The target was a 4-vinyl reductase 4VR domain-containing protein from Clostridia.

Target sequence: MAEIAKINRPKLGRQVPLEVFRMLRLVGIRGGLPMGGKSITATVGREIGKNLGCNSLEELLQLLQTYRIGIPSILERSDNHLLIALDDCLVCKGMDNIGEKVCDLEGAIIEGALTAIIGKTVRVTEIKCNCNGDEACVYEVRIY

Starting minibinder sequence: DKDEITDFQLVIALKLAIAFKEASKKSGVSKKIIRDYLDALNKLKDYMDNNGIDKEEILSLFS

Here is the predicted structure of the unmutated complex.
Amino acid sequence: MAEIAKINRPKLGRQVPLEVFRMLRLVGIRGGLPMGGKSITATVGREIGKNLGCNSLEELLQLLQTYRIGIPSILERSDNHLLIALDDCLVCKGMDNIGEKVCDLEGAIIEGALTAIIGKTVRVTEIKCNCNGDEACVYEVRIY
Amino acid sequence: DKDEITDFQLVIALKLAIAFKEASKKSGVSKKIIRDYLDALNKLKDYMDNNGIDKEEILSLFS
């Protein structure tokens, strides 16, 4: 894998996979399925998050940046409540304001990962989004 | 912002593609969206082939 993966085709190959990702996420699932594919997005995201194997919030945030999902930061933190910003978001960065929040996949990934880390019920809701006119995606985390 | 796709992004894309295919059988998705989905899948397949990436092997990561 590693030696073959070093074959570099950065122009169309790299851009095509990212464009393909957004096509599947936004046009296929969100645009094509009933209710914007919200249930499927949540299920897939939570599964992915659970399987990351993170042991802490800090490790999760570093992993999101390492794998280029976005650049996370903590805006607010208390016992059972967090606000996490995600800059340069994989799904929405560079898109126009369409008046909707569209980054619930990343929220579901965070939810799945934190649920596994904490062992309690965790709910993550996207409360701000680049596609809704905000400067970054922001996720509210509630721990029960 | 980088042109490089990560293994994790590819896994996400493949899992989304699988989920869409299954859900679209139940939901009556438009012919245009099905065509756009198939075109995206072919591009993803070409990317994996050109980079020597095995679908089954990469899906085992993060699972």

All structures and changes in binding described here were predicted computationally, not measured in the lab.

## Design 1: F20E and I53D

Binder F20, in helix 1, rested against target G28, I29 and L33, while loop residue I53 had no stable contact. In the predictions, F20E with I53D appeared to compromise binding severely, so the starting design remained the reference, the best so far. The variant could not be placed reliably. A charge facing a nonpolar patch was a likely problem, though I53D may have contributed.

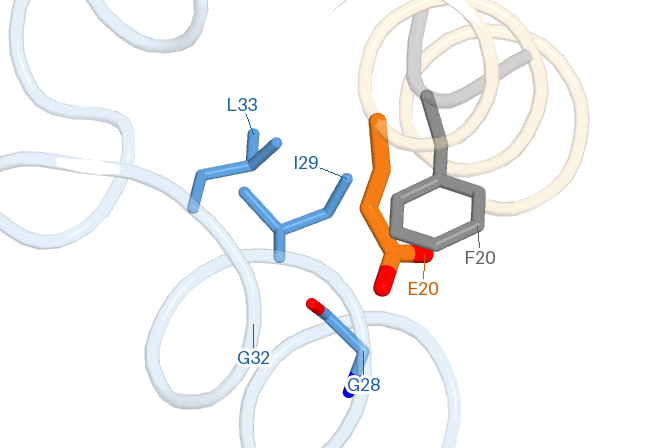
F20E beside target G28, I29, G32 and L33, with the old side chain gray, the new one orange and target residues blue. Throughout, dashed lines are the polar contacts of just the one model drawn; the text counts only contacts that most of the models share.

## Design 2: Y47Q and D54V

Binder Y47, in helix 2, lay against target P17, and loop residue D54 had no consistent partner. As modelled, Y47Q with D54V probably impaired recognition of the target greatly, and both were dropped. No dependable pose emerged. Aromatic rings pack well on proline, so losing the ring may have mattered, but neither replacement was tested alone.

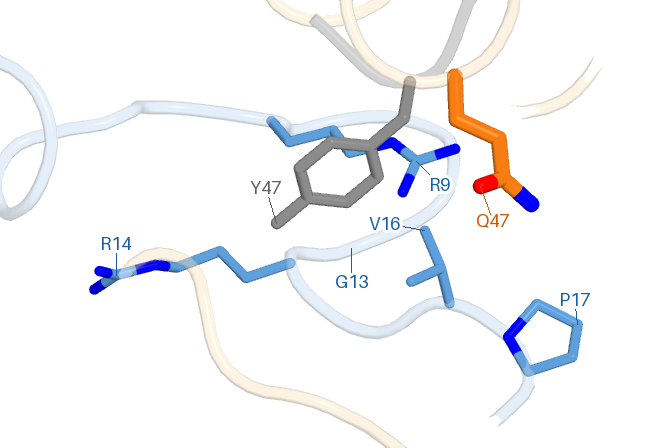
Y47Q with target R9, G13, R14, V16 and P17.

## Design 3: A23V and L44R

Binder A23, in helix 1, contacted target L33, and L44, in helix 2, only grazed target V20. The predicted outcome of A23V with L44R was a large loss of binding, and the reference stood. The new contacts were uncertain. Valine may have crowded a close fit, or arginine may have disturbed the binder's own hydrophobic packing.

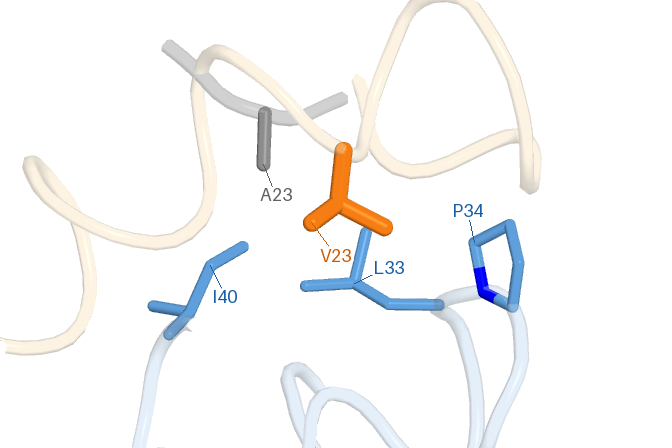
A23V laid onto the earlier design's pose, with target L33, P34 and I40.

## Design 4: F20L and V29T

Binder F20 covered target G28, I29 and L33, and V29, in the loop after helix 1, touched target G32. F20L with V29T yielded a binder expected to grip less firmly than the reference, and it was set aside. Its placement was unresolved. Leucine might not fill the space of the aromatic ring, although the more polar threonine could also have been responsible.

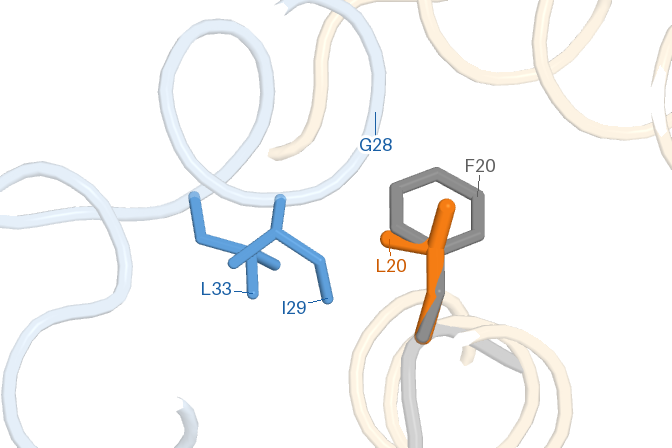
F20L with target G28, I29 and L33.

## Design 5: T6W and A17L

Binder T6, just before helix 1, hydrogen-bonded to the backbone of target Y67 and packed against Y67 and R68. Binder A17, within that helix, made no lasting contact. With T6W and A17L in place, the modelled binder plausibly bound worse, and the pair was not kept. No reliable pose was found, but tryptophan may have been a poor substitute for a small hydroxyl-bearing residue so near the target backbone.

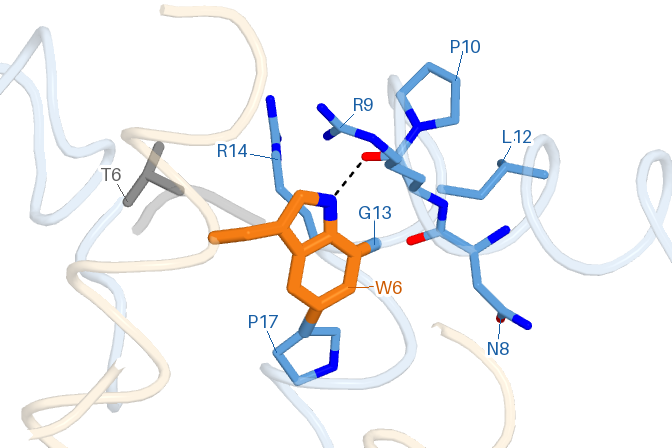
T6W with target residues including R9, P10, R14 and P17.

## Design 6: D1S and N50R

Neither the binder's N-terminal D1 nor N50, in helix 2, touched the target consistently. D1S with N50R made it bind no differently in the prediction, leaving the reference unchanged. The S1 backbone hydrogen-bonded to target R68 and binder Q9 to the backbone of target Y67, while binder F8 lost target L63. These shifts may have been minor or offset each other.

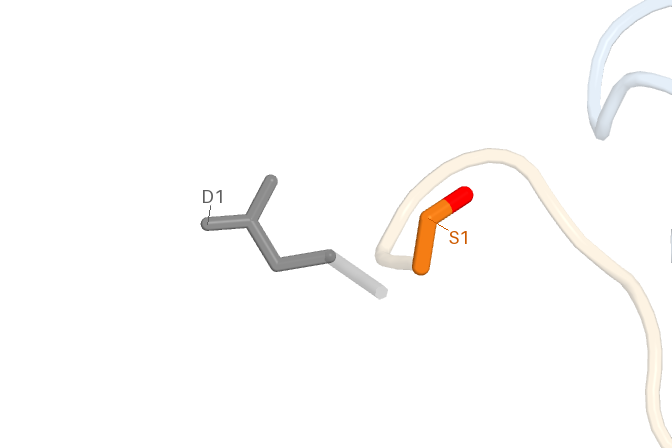
D1S with the old binder laid onto the new pose and no target residue near enough to draw.

## Design 7: K2E and E57S

Binder K2, in the N-terminal loop, leaned on target R68, while E57, in helix 3, had no regular partner. K2E with E57S appeared neutral for computed binding and was not carried forward. E2 hydrogen-bonded through its backbone to target R68, and binder Q9 again reached the backbone of target Y67. The charge reversal produced no salt bridge, perhaps explaining the lack of benefit.

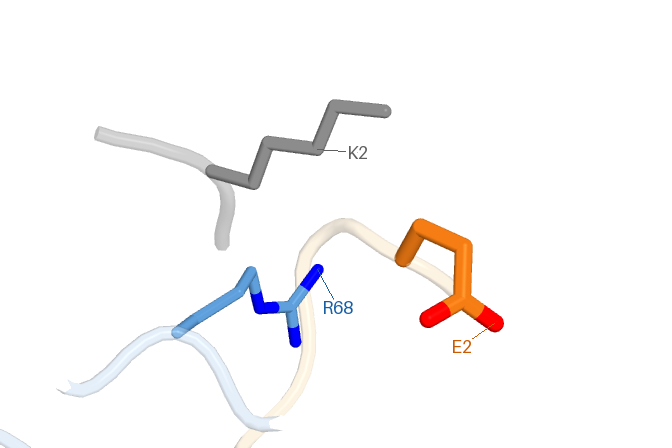
K2E beside target R68, with the old binder laid onto the new pose.

## Design 8: L16Y and N50K

Binder L16, midway along helix 1, sat among target F21, R25, I29 and L105, whereas N50 lacked a stable contact. Per the model, L16Y with N50K probably impaired recognition, so the reference stayed. The pose was uncertain. Since position 50 had tolerated a positive charge in design 6, the likelier cause was a bulky, hydroxyl-tipped ring in a mostly nonpolar site.

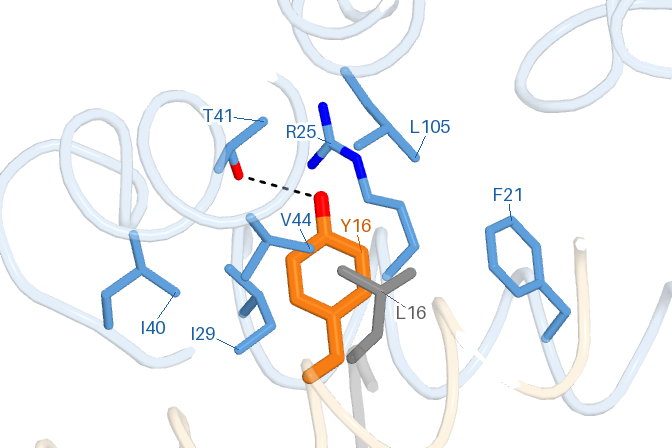
L16Y with target residues including F21, R25, I29, V44 and L105.

## Design 9: A19Q and D36Q

Binder A19, in helix 1, brushed target I40 and V44, and D36, in helix 2, brushed target M23 and V27. The computed outcome of A19Q with D36Q was no real change in binding, and neither was retained. Q19 packed against target I40 and Q36 against target V27. Polar amides may have gained little from reaching these hydrophobic side chains.

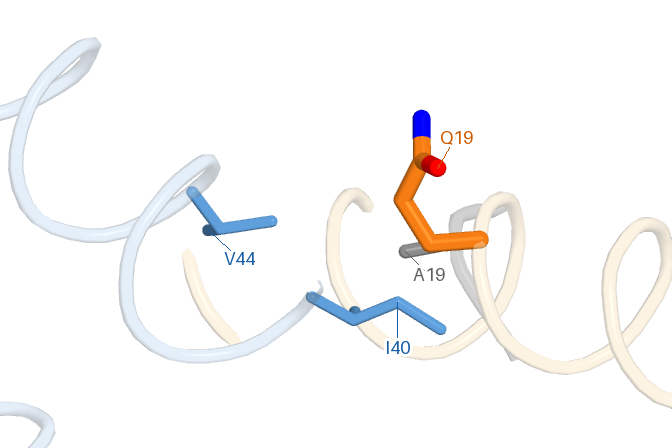
A19Q with target I40 and V44.

## Design 10: T6Y and K15I

Binder T6 touched target Y67 and R68 and hydrogen-bonded to the Y67 backbone. Binder K15, in helix 1, formed a salt bridge with target E47 and lay along I48. T6Y with K15I gave a binder predicted to grip less firmly, which was discarded. It had no trustworthy pose. Isoleucine could not keep the salt bridge, and a large ring at position 6 was again a possible cause.

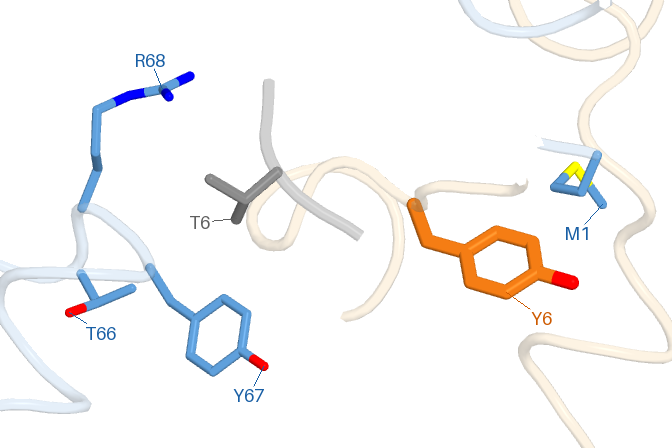
T6Y laid onto the earlier design's pose, with target M1, T66, Y67 and R68.

## Design 11: A19V and L44A

Binder A19 only skimmed target I40 and V44, as binder L44 did target V20. With A19V and L44A in place, the modelled binder plausibly bound far worse, and the reference held. Its contacts could not be assigned. Both designs that replaced L44 fared very poorly, hinting that this leucine supported the binder's fold, although each also put valine, a weak helix former, into helix 1.

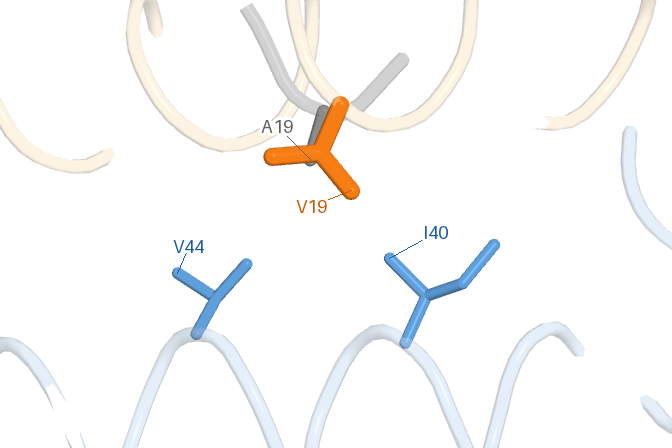
A19V with target I40 and V44.

## Design 12: F8L and V29K

Binder F8, early in helix 1, contacted target I48, L52, L63, Y67 and I69, and loop residue V29 touched target G32. F8L with V29K improved predicted binding, and this design became the reference.

L8 kept target L52, Y67 and I69, K29 reached target L33 as well as G32, and binder A23 gained target I40. Leucine may have fitted the hydrophobic patch more comfortably despite touching less of it, or lysine's long aliphatic stem may have added useful packing.

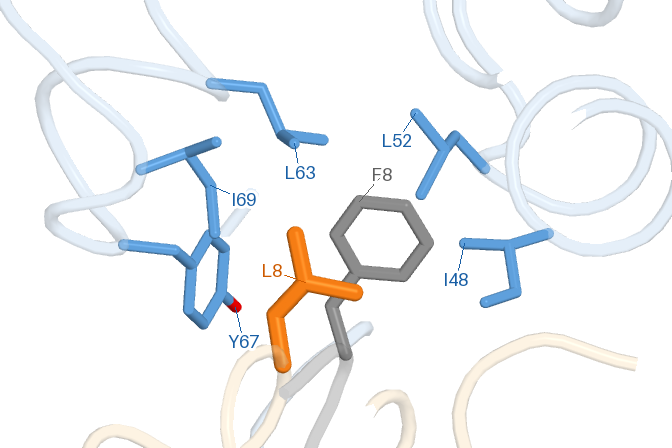
F8L with target I48, L52, L63, Y67 and I69.

## Design 13: A17L and K43F

In the new reference, binder A17 touched target L24, and K43, in helix 2, touched target V20. A17L with K43F appeared to boost computed binding, and both joined the reference.

The pose shifted, with F43 still on target V20 and L17 lacking a steady partner. Binder D3 gained target Q15 and binder F20 gained target G37 and I40. Binder K15 lost its salt bridge, and L16 left target R25 and I29. Phenylalanine plausibly suited the nonpolar valine better than lysine had, but a contribution from L17 could not be excluded. Its acceptance here pointed toward T6W as the trouble in design 5.

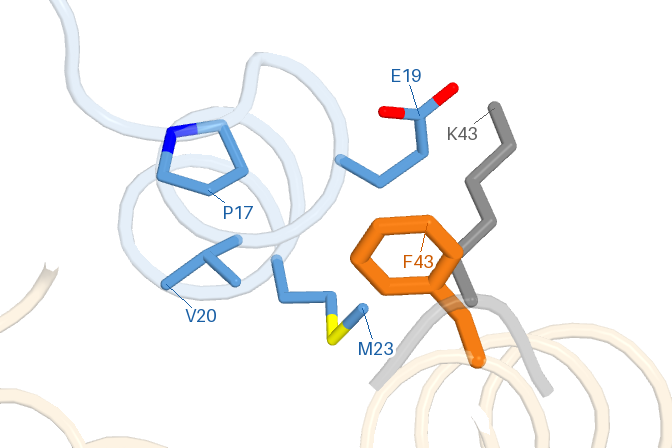
K43F with target P17, E19, V20 and M23.

## Design 14: I33E and Y37F

In helix 2 of the reference, I33 had no persistent contact and Y37 grazed target V27 and G31. As modelled, I33E with Y37F probably impaired recognition severely, and both were rejected. F37 packed against target L24 and G28, but binder D3 and F20 lost the contacts gained in design 13. The added charge or the missing hydroxyl may have unsettled that arrangement.

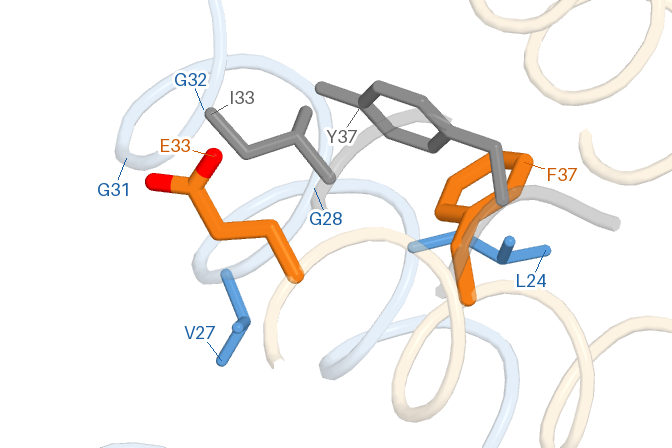
Y37F and I33E with target L24, V27, G28, G31 and G32.

## Design 15: L16F and K29R

Binder L16 now contacted target L24, V44 and L105. Binder K29 touched target G32 and L33 and hydrogen-bonded to the G32 backbone. The predicted outcome of L16F with K29R was a large loss of binding, so the reference was kept.

F16 touched target R25, I29, I40, T41, V44 and L105, and the salt bridge from binder K15 returned. However, R29 held only target L33, and binder I12 lost target I109. The ring may have been too bulky despite its wider reach, or the lost hydrogen bond may have mattered.

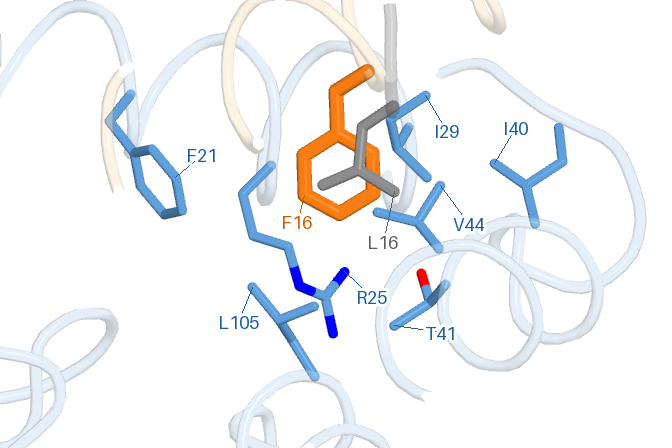
L16F with target F21, R25, I29, I40, T41, V44 and L105.

## Design 16: L16V and K29L

The same binder residues were replaced, L16 against target L24, V44 and L105, and K29 against target G32 and L33. L16V with K29L yielded a binder expected to grip less firmly, and it was not adopted. V16 reached only target F21, and L29 only target G32, without the hydrogen bond. Together with the tyrosine and phenylalanine variants, this suggested that leucine's size and shape suited position 16, though each came with another replacement.

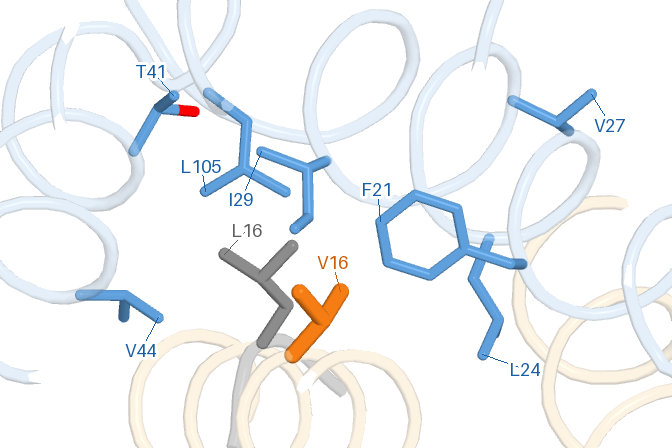
L16V with target residues including F21, L24, V44 and L105.

## Design 17: I5F and K15R

Binder I5, in the N-terminal loop, made only glancing contact with target R68, and K15 rested on target I48. With I5F and K15R in place, the modelled binder plausibly bound better, and it became the reference.

F5 packed against target P17 and F21, while R15 stayed on target I48. Binder L16 regained target I29, binder I33 met target G32, and binder K32 hydrogen-bonded to the backbone of target V27. Binder K29 lost its hydrogen bond, and F20 left target G37 and I40. The new aromatic packing was a plausible source of the gain, but was not separated from K15R.

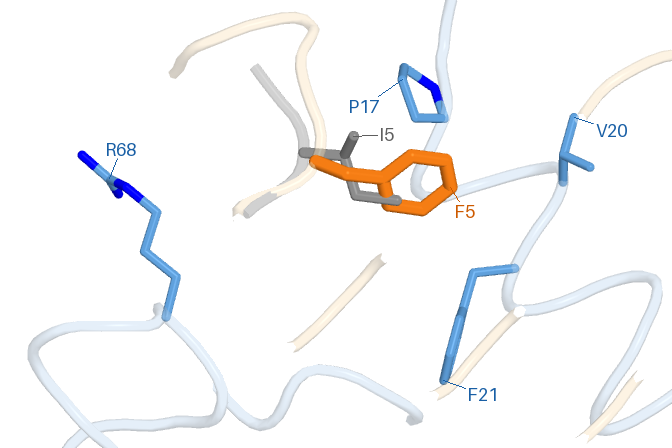
I5F with target P17, V20, F21 and R68.

## Design 18: A13G and D36K

Binder A13, in helix 1, sat against target F21, and D36, in helix 2, against target G28. A13G with D36K made predicted binding far worse, and neither was kept. G13 scarcely reached target F21 and L24, K36 lay on target M23 and V27, and binder K32 lost its hydrogen bond. Glycine may have left a gap and loosened the helix, while K36 may have repelled nearby K32.

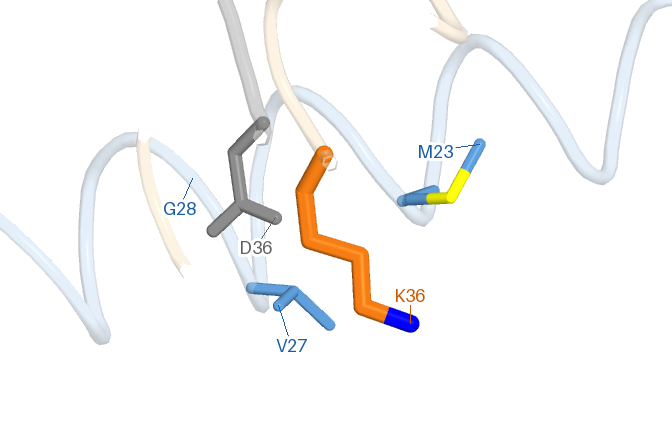
D36K with target M23, V27 and G28.

## Design 19: D3W and D7M

Binder D3, in the N-terminal loop, contacted target Q15, and D7, in helix 1, brushed target Y67. D3W with D7M appeared to compromise computed binding severely, and the reference stood. W3 lay on target V16 and L18, while M7 still only brushed target Y67. The pose shifted, binder L16 lost target F21 and I29, and binder K32 lost its hydrogen bond. New packing at the edge may have come at the expense of the centre.

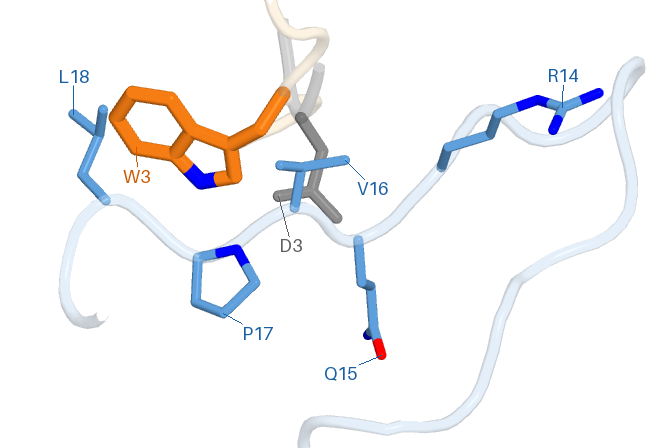
D3W with target R14, Q15, V16, P17 and L18.

## The final design

Design 17 was the best overall and was predicted to bind far better than the start, with a confidently modelled interface. It carried I5F, F8L, K15R, A17L, V29K and K43F.

Final sequence: DKDEFTDLQLVIALRLLIAFKEASKKSGKSKKIIRDYLDALNFLKDYMDNNGIDKEEILSLFS

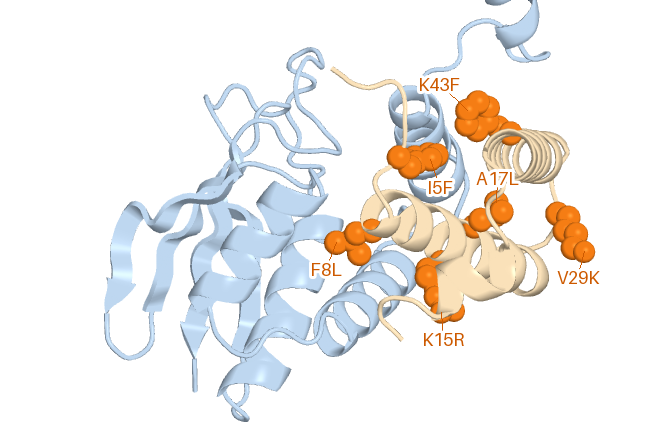
The whole final complex, with the target pale blue, the binder pale orange and side chains that differ from the start as orange spheres.

## What the target wanted from a binder

The predictions favored a closely fitted hydrophobic face on helix 1. Medium aliphatic residues carried much of it, with L8 on target L52, Y67 and I69, I12 on target F21, I48 and I109, and L16 among target F21, L24, I29, V44 and L105. Aromatic F20 covered target L24, G28, I29 and L33, while small alanines suited binder positions 13 and 23.

Around that face, the favored binder placed aromatic F5, F43 and Y47 against target P17, and F62 against target L52 and Y67. Its polar T6 and Q9 hydrogen-bonded to the backbone of target Y67 and R68, and K32 to that of target V27. A salt bridge to target E47 appeared dispensable.

Because replacements came in pairs, the cautions remained inferences. The predictions disfavored designs with large rings at binder positions 3 or 6, glycine at 13, or a larger or smaller residue at 16, as well as those that gave up F20, L44 or Y47. Added bulk was not favored merely because it touched more of the target.